User: What surface does this nanobody cover on bacteriophage lambda head decoration protein D?

Target: MVSPVLNERFYNGAFLVSEANGTRSRDTVLMKNTGSTDLVLDAGLVLATLTADGSAVPFDNAGTDGSETATCILYGQAIVPAGGEKRVTIVSRDAEVNASELVWADGVDDAGKAAALADLLTQGIVAR

Starting nanobody: QVQLVESGGGLVQPGGSLRLSCAASGIIGDILAMGWYRQAPGKQRELVARSYASGYILYADSVKGRFTISRDNDKSTVYLQMNSLKPEDTAVYYCNIKWLPPGSRRGGESWGQGTQVTVSS

Backbone model:
């Protein structure tokens, strides 16, 4: 069996180029997992917040429940247990990020990525 | 300072059509996206359609094929053509705009006051 190569892009904040002081640009948010398997989420994943309860989910440009509007970026790797929930650290405003280091959920195409970057600009998150 | 003026709502029978419009004024800089949301009584506000400056257009599944979003960039106006209306489309419809001031690293978002659409026999 070939061992997987650990990717240094999973370091906390590797996608950041700059940010306002960390207190201003970072928050915590609840992520919920209603599925039957653990969610293993990488640092740099683009997230949305659901209208119903403000919990974070991966950005999905095909959604209508708030998941269609990007609002923040996962700061570090997180595992959200099956059927459980976890508070995670996010970058939610006033930061500059490396666009090539961002992570996207499956199914987000280039048009959806461009839309998410436009969404993040309203938060003061600029992708280069 | 950005003002949004919505119009075109009203009462219509099932199967009918309405055209909503939203004119934006006071915008300094680029429009990143314009769109429409709706909220029925007792329900949460949901996206109906959004048009990004890139040309990307997003529709809610429930309105695809019946509603069409379009923009007149010269007038900073977004339209929603609503065909084949159903009672389920009854809601307050809100205009939303995302914009970026020149030289700024932070954009803005503005909402209209809402216009009522009622689809009823």
């Amino acid at each position: 069996m070939v061992s997987p190569v650990l990717n240094e892009r999973f370091y906390n904040g590797a996608f950041l180029v700059s940010e306002a002081n960390g207190t201003r640009s970072r928050d915590t948010v609840l992520m919920k997992n209603t599925g039957s398997t653990d969610l293993v989420l990488d640092a740099g994943l683009v997230l949305a917040t659901l209208t119903a309860d403000g919990s974070a989910v991966p950005f999905d440009n095909a959604g209508t429940d708030g998941s269609e509007t990007a609002t923040c970026i996962l700061y570090g790797q997180a595992i959200v247990p099956a059927g459980g929930e976890k508070r995670v650290t996010i970058v939610s405003r006033d930061a500059e990020v490396n666009a090539s280091e961002l992570v996207w959920a499956d199914g987000v195409d280039d048009a959806g990525k461009a839309a998410a970057l436009a969404d993040l600009l309203t938060q003061g998150i600029v992708a280069r | 300072q950005v003002q949004l003026v919505e119009s075109g709502g009203g009462l219509v029978q099932p199967g009918g059509s309405l055209r909503l419009s939203c004119a934006a004024s006071g915008i300094i800089g680029d429009i990143l996206a314009m769109g429409w949301y709706r909220q029925a009584p007792g329900k949460q506000r949901e996206l109906v359609a959004r048009s990004y400056a890139s040309g990307y257009i997003l529709y809610a599944d429930s309105v695809k094929g019946r509603f069409t979003i379009s923009r007149d960039n010269d007038k900073s106006t977004v339209y929603l053509q609503m065909n084949s209306l159903k009672p389920e489309d009854t809601a307050v419809y809100y205009c939303n705009i995302k914009w970026l001031p020149p030289g700024s690293r932070r954009g803005g978002e503005s909402w209209g006051q809402g216009t009522q659409v009622t689809v009823s026999s």

Advisor: It covers a helical stretch around the target's D119 and neighbouring loops bearing N61, E68 and D94. Nanobody numbering is sequential along the chain. All structures and binding effects here are computed, not measured. Each round alters the template, the best design so far, and swaps always name binder residues.

User: Consider R105→K with G107→A in CDR3. R105 pairs with target E96 and touches V126; G107 bonds to L121, backbone to backbone. Does binding rise, fall or hold?

Advisor: Predicted binding falls sharply, and no reliable pose emerges. Lysine may fit less well than arginine, or alanine may restrict the loop.

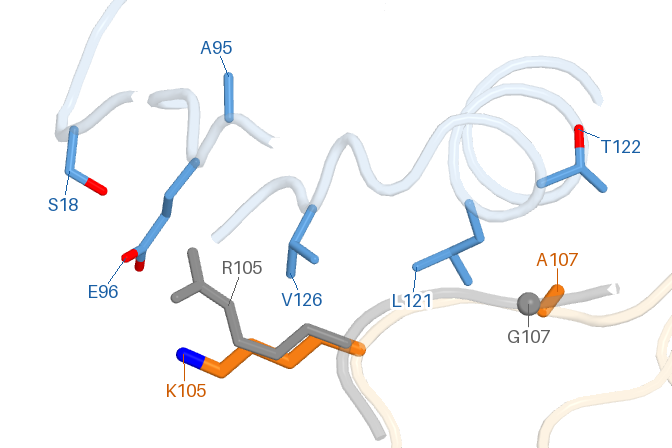
R105→K and G107→A near target E96, L121 and V126, with old side chains gray, new ones orange and the target blue. Here and below, any dashes link polar atoms that lie close in one sampled model; a bond that most other predictions lack is treated as absent in the text.

User: Evaluate Y56→L with R106→A. Y56, in CDR2, hydrogen-bonds to target N61 and rests on A111 and A115; R106 pairs with D94 and lies against Q123 and G124. Better, worse or equivalent?

Advisor: Far worse in prediction, with uncertain placement. A hydroxyl and a charge both disappear, and either could matter.

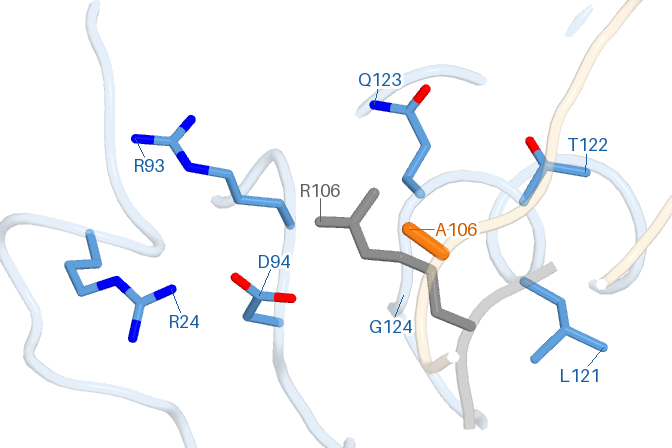
R106→A near target D94, Q123 and G124.

User: What does R106→Y with G108→S do to the complex? R106 holds target D94, while G108 grazes T122.

Advisor: It is predicted to weaken greatly, without a dependable pose. Tyrosine cannot replace the salt bridge, though serine may also hinder the loop.

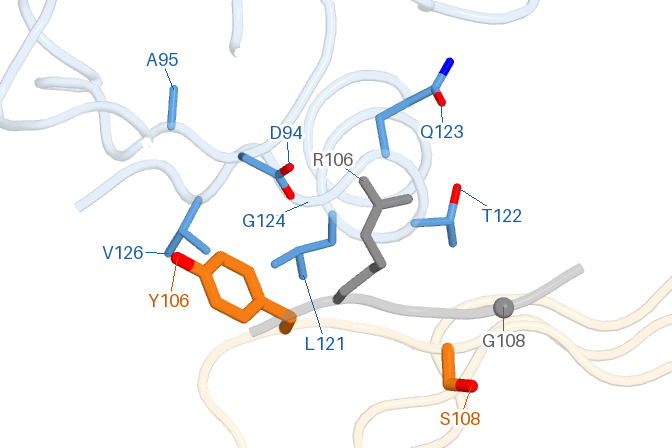
R106→Y and G108→S near target D94 and T122.

User: Take I57→T in CDR2 with E109→V in CDR3. Neither old residue steadily touches the target. Does binding rise, fall or hold?

Advisor: Predicted binding rises, making this the template. V109 packs against target T122, while T57 stays out of contact. Binder Y56 and R106 gain hydrogen bonds to the backbones of N61 and Q123, respectively. Valine's packing may help, but neither swap is isolated.

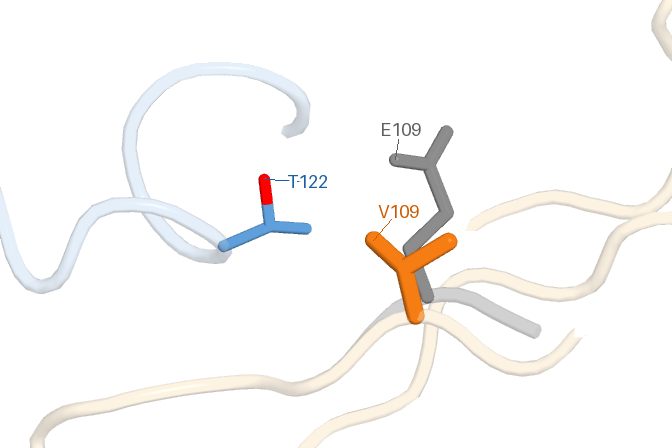
E109→V beside target T122.

User: Evaluate Y52→K with L58→P in CDR2. Y52 covers target A115, A118 and D119, hydrogen-bonding to the aspartate; L58 leans on E68. Better, worse or equivalent?

Advisor: Much worse, the model predicts, and placement is unreliable. Lysine lacks a flat ring to lay on the helix, and proline may distort the binder's strand.

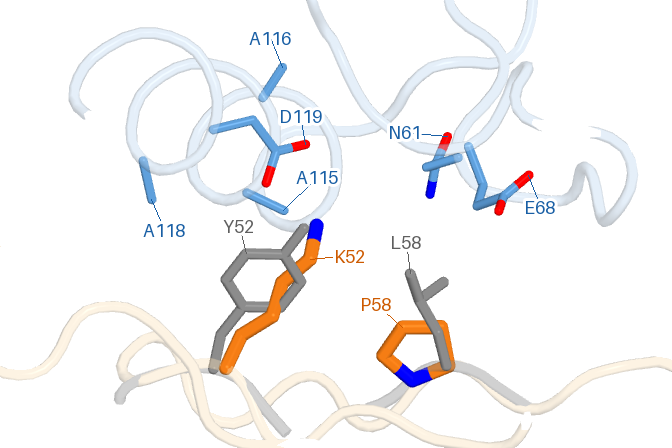
Y52→K and L58→P on the template's pose, near target E68, A115 and D119.

User: What does R50→W with Y52→R do to the complex? R50, in CDR2, hydrogen-bonds to target T69 and pairs with D119, which Y52 also grips.

Advisor: It weakens greatly in prediction, with no trustworthy pose. Moving the positive charge to position 52 apparently cannot replace the original arrangement, or tryptophan may be too bulky.

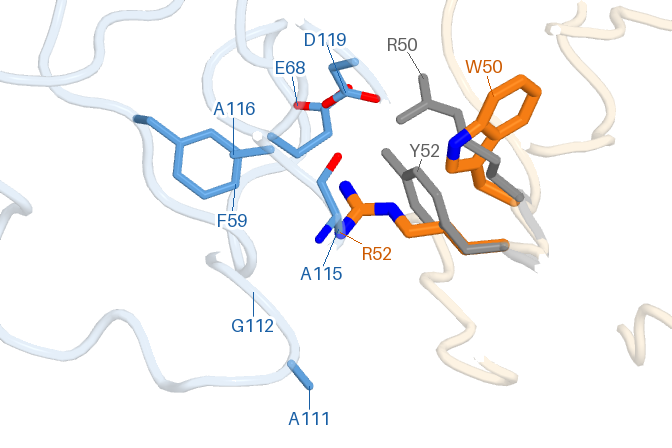
R50→W and Y52→R on the template's pose, near target E68, A115 and D119.

User: Consider K98→R with G108→E in CDR3. K98 pairs with target D119 and touches T122, which G108 only brushes. Does binding rise, fall or hold?

Advisor: It is predicted to rise, and both swaps join the template. R98 gives up the salt bridge but packs against and hydrogen-bonds to T122; E108 still only brushes it. Arginine's broader bonding group may suit this spot, though the credit cannot be divided.

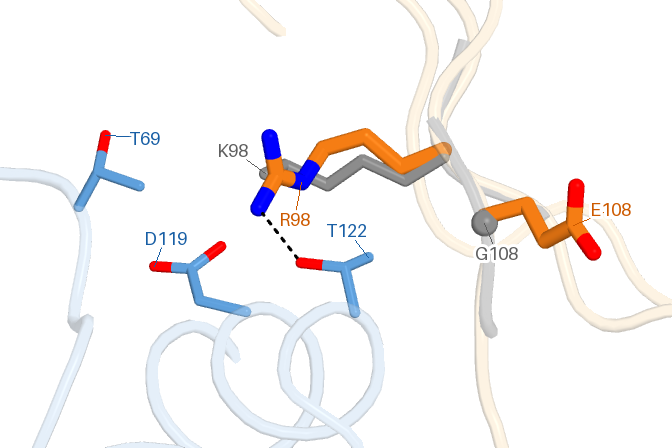
K98→R and G108→E near target D119 and T122.

User: Evaluate R98→K with R105→Y. R98 bonds to target T122; R105 pairs with E96 but sits near positively charged R128. Better, worse or equivalent?

Advisor: Far worse, as modelled. K98 regains the D119 salt bridge but loses the T122 hydrogen bond, and Y105 rests on V126 without pairing with E96. Either loss could be responsible.

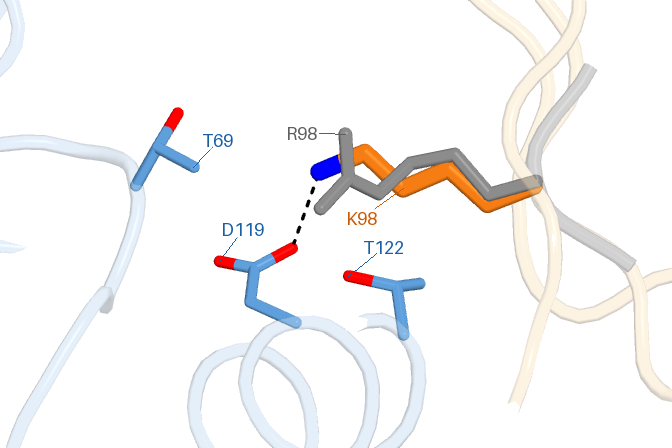
R98→K near target T69, D119 and T122.

User: What does Y56→I with R98→S do to the complex? Y56 spans target N61, A111 and A115, and R98 holds T122.

Advisor: The model predicts a much weaker complex and cannot settle its pose. Both replacements are shorter and probably miss their polar partners.

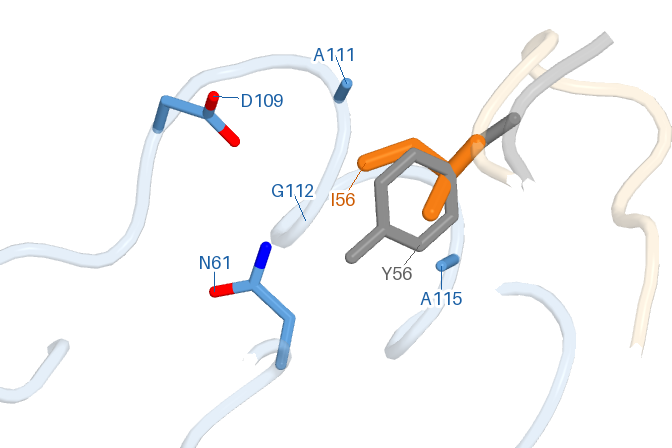
Y56→I on the template's pose, near target N61, A111 and A115.

User: Consider R106→N alone. The arginine pairs with target D94, bonds to Q123's backbone and packs on Q123 and G124. Does binding rise, fall or hold?

Advisor: Predicted binding falls steeply, with no reliable placement. This isolates position 106, which seems to need arginine's reach and charge, a combination alanine and tyrosine also lack.

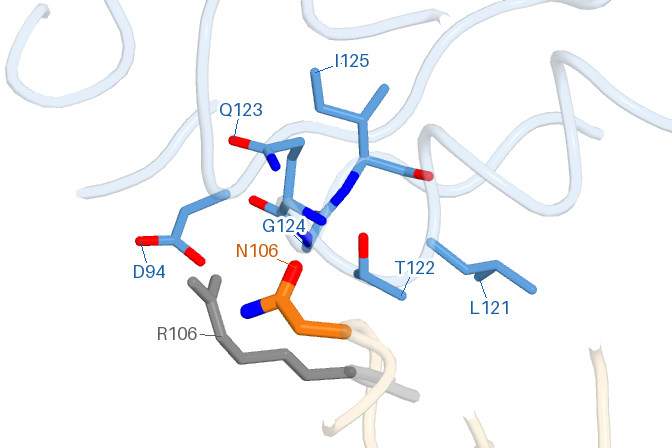
R106→N on the template's pose, near target D94, Q123 and G124.

User: Evaluate Y52→F with R105→K. Y52 bonds to target D119, and R105 pairs with E96. Better, worse or equivalent?

Advisor: Far worse in prediction, and the pose is uncertain. Phenylalanine drops the hydroxyl that bonds to D119, but R105→K has appeared in a setback before, so either could be the cause.

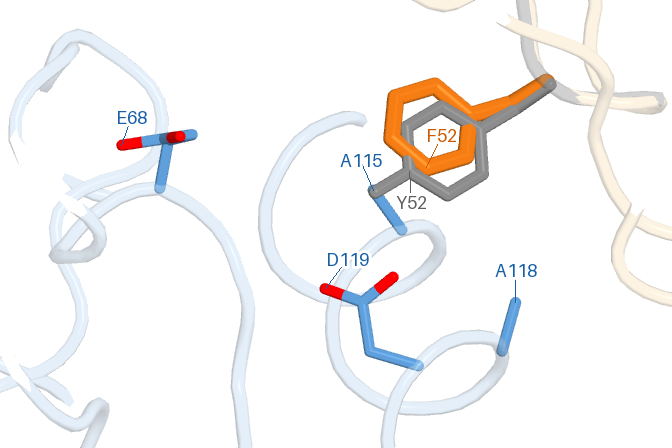
Y52→F on the template's pose, near target A115, A118 and D119.

User: What does L58→K do to the complex? The leucine now only skims target N61.

Advisor: It strengthens the predicted complex and becomes the template. K58 hydrogen-bonds to N61 and E68's backbone, suggesting that this polar loop prefers a long donor to a greasy side chain. Elsewhere, binder L47 gains packing and a backbone bond with target T64, and G107 shifts its backbone bond from L121 to T122. R106's bond to Q123 and V109's packing are lost.

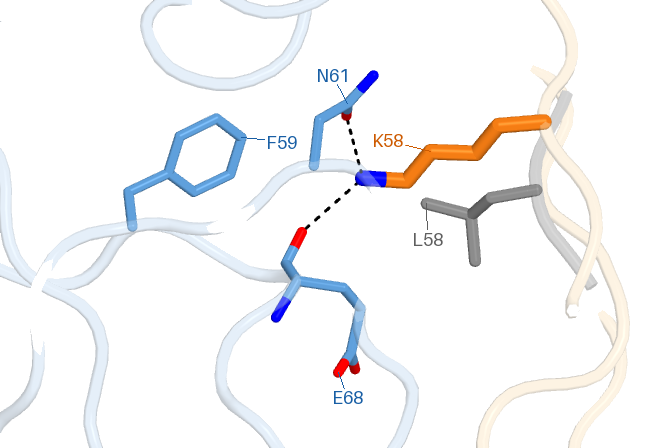
L58→K near target F59, N61 and E68.

User: Consider Y56→Q with L100→V. Y56 bonds to target N61 and covers A111 and A115; L100, in CDR3, grazes L121. Does binding rise, fall or hold?

Advisor: It falls heavily in prediction, without a convincing pose. Glutamine can hydrogen-bond but lacks a ring to cover the alanines; valine may contribute too.

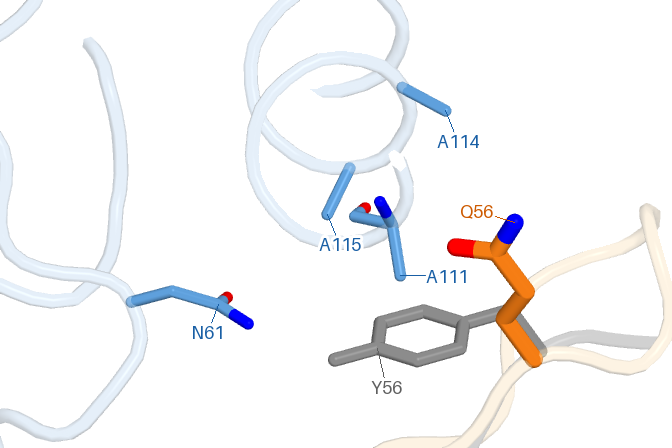
Y56→Q near target N61, A111 and A115.

User: Evaluate R98→L with L100→Y. R98 now bonds to target T122 and D119's backbone, while L100 brushes L121. Better, worse or equivalent?

Advisor: Much worse, by prediction, with doubtful placement. Leucine's side chain cannot make those bonds, and tyrosine may crowd the loop.

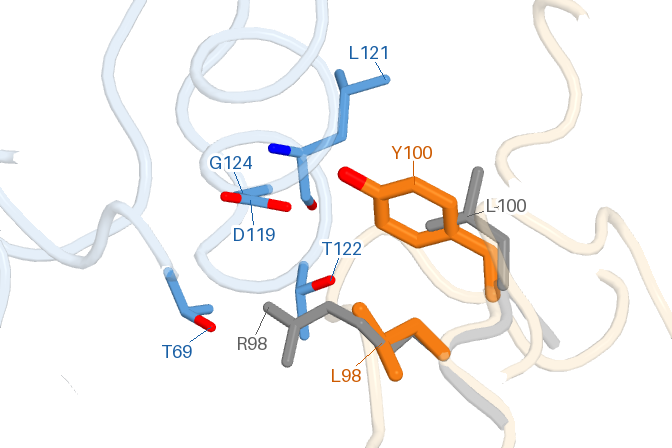
R98→L and L100→Y on the template's pose, near target D119, L121 and T122.

User: What does Y52→D with R98→W do to the complex? Both old residues bond to target D119, and R98 also holds T122.

Advisor: It is predicted to weaken greatly, with no dependable pose. Aspartate likely repels D119, and tryptophan may not fit arginine's place.

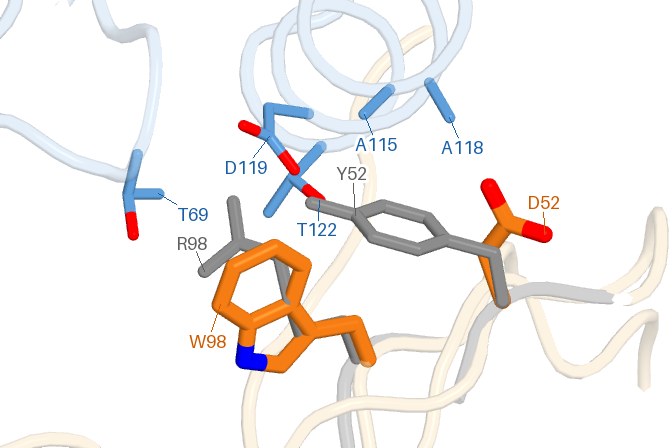
Y52→D and R98→W on the template's pose, near target A115, D119 and T122.

User: Which design comes out best, and what does this target want?

Advisor: The best carries I57→T, L58→K, K98→R, G108→E and E109→V. Its modelled interface is confident, and it is predicted to bind far better than the start.

Final nanobody: QVQLVESGGGLVQPGGSLRLSCAASGIIGDILAMGWYRQAPGKQRELVARSYASGYTKYADSVKGRFTISRDNDKSTVYLQMNSLKPEDTAVYYCNIRWLPPGSRRGEVSWGQGTQVTVSS

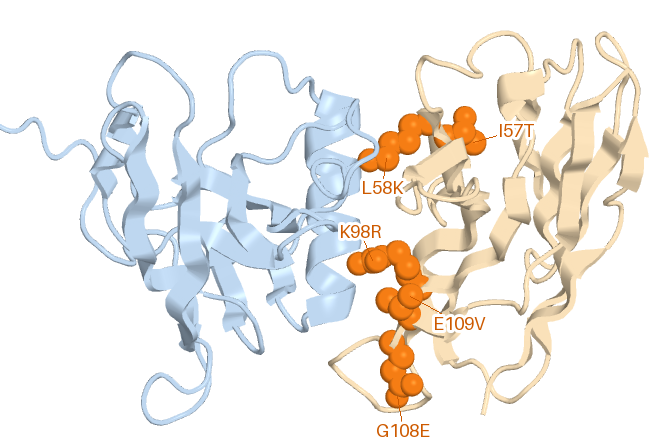
The final complex, with the target pale blue, the binder pale orange and changed side chains as orange spheres.

The predictions favor binder tyrosines at 52 and 56, laying rings on the target's helical alanines and bonding to D119 and N61. They favor arginine at 50 for D119 and T69, at 98 for T122 and D119's backbone, and at 106 for D94, plus lysine at 58 for the N61–E68 loop. Binder L32 and L47 add packing against L121 and T64, and G107 offers its backbone to T122.

They disfavor shortening or neutralizing those arginines, replacing the tyrosines, or putting proline at 58. Variants replacing R105 also fare poorly, although it makes no steady contact in the final model. The evidence is clearest at 58 and 106, since every other swap comes paired.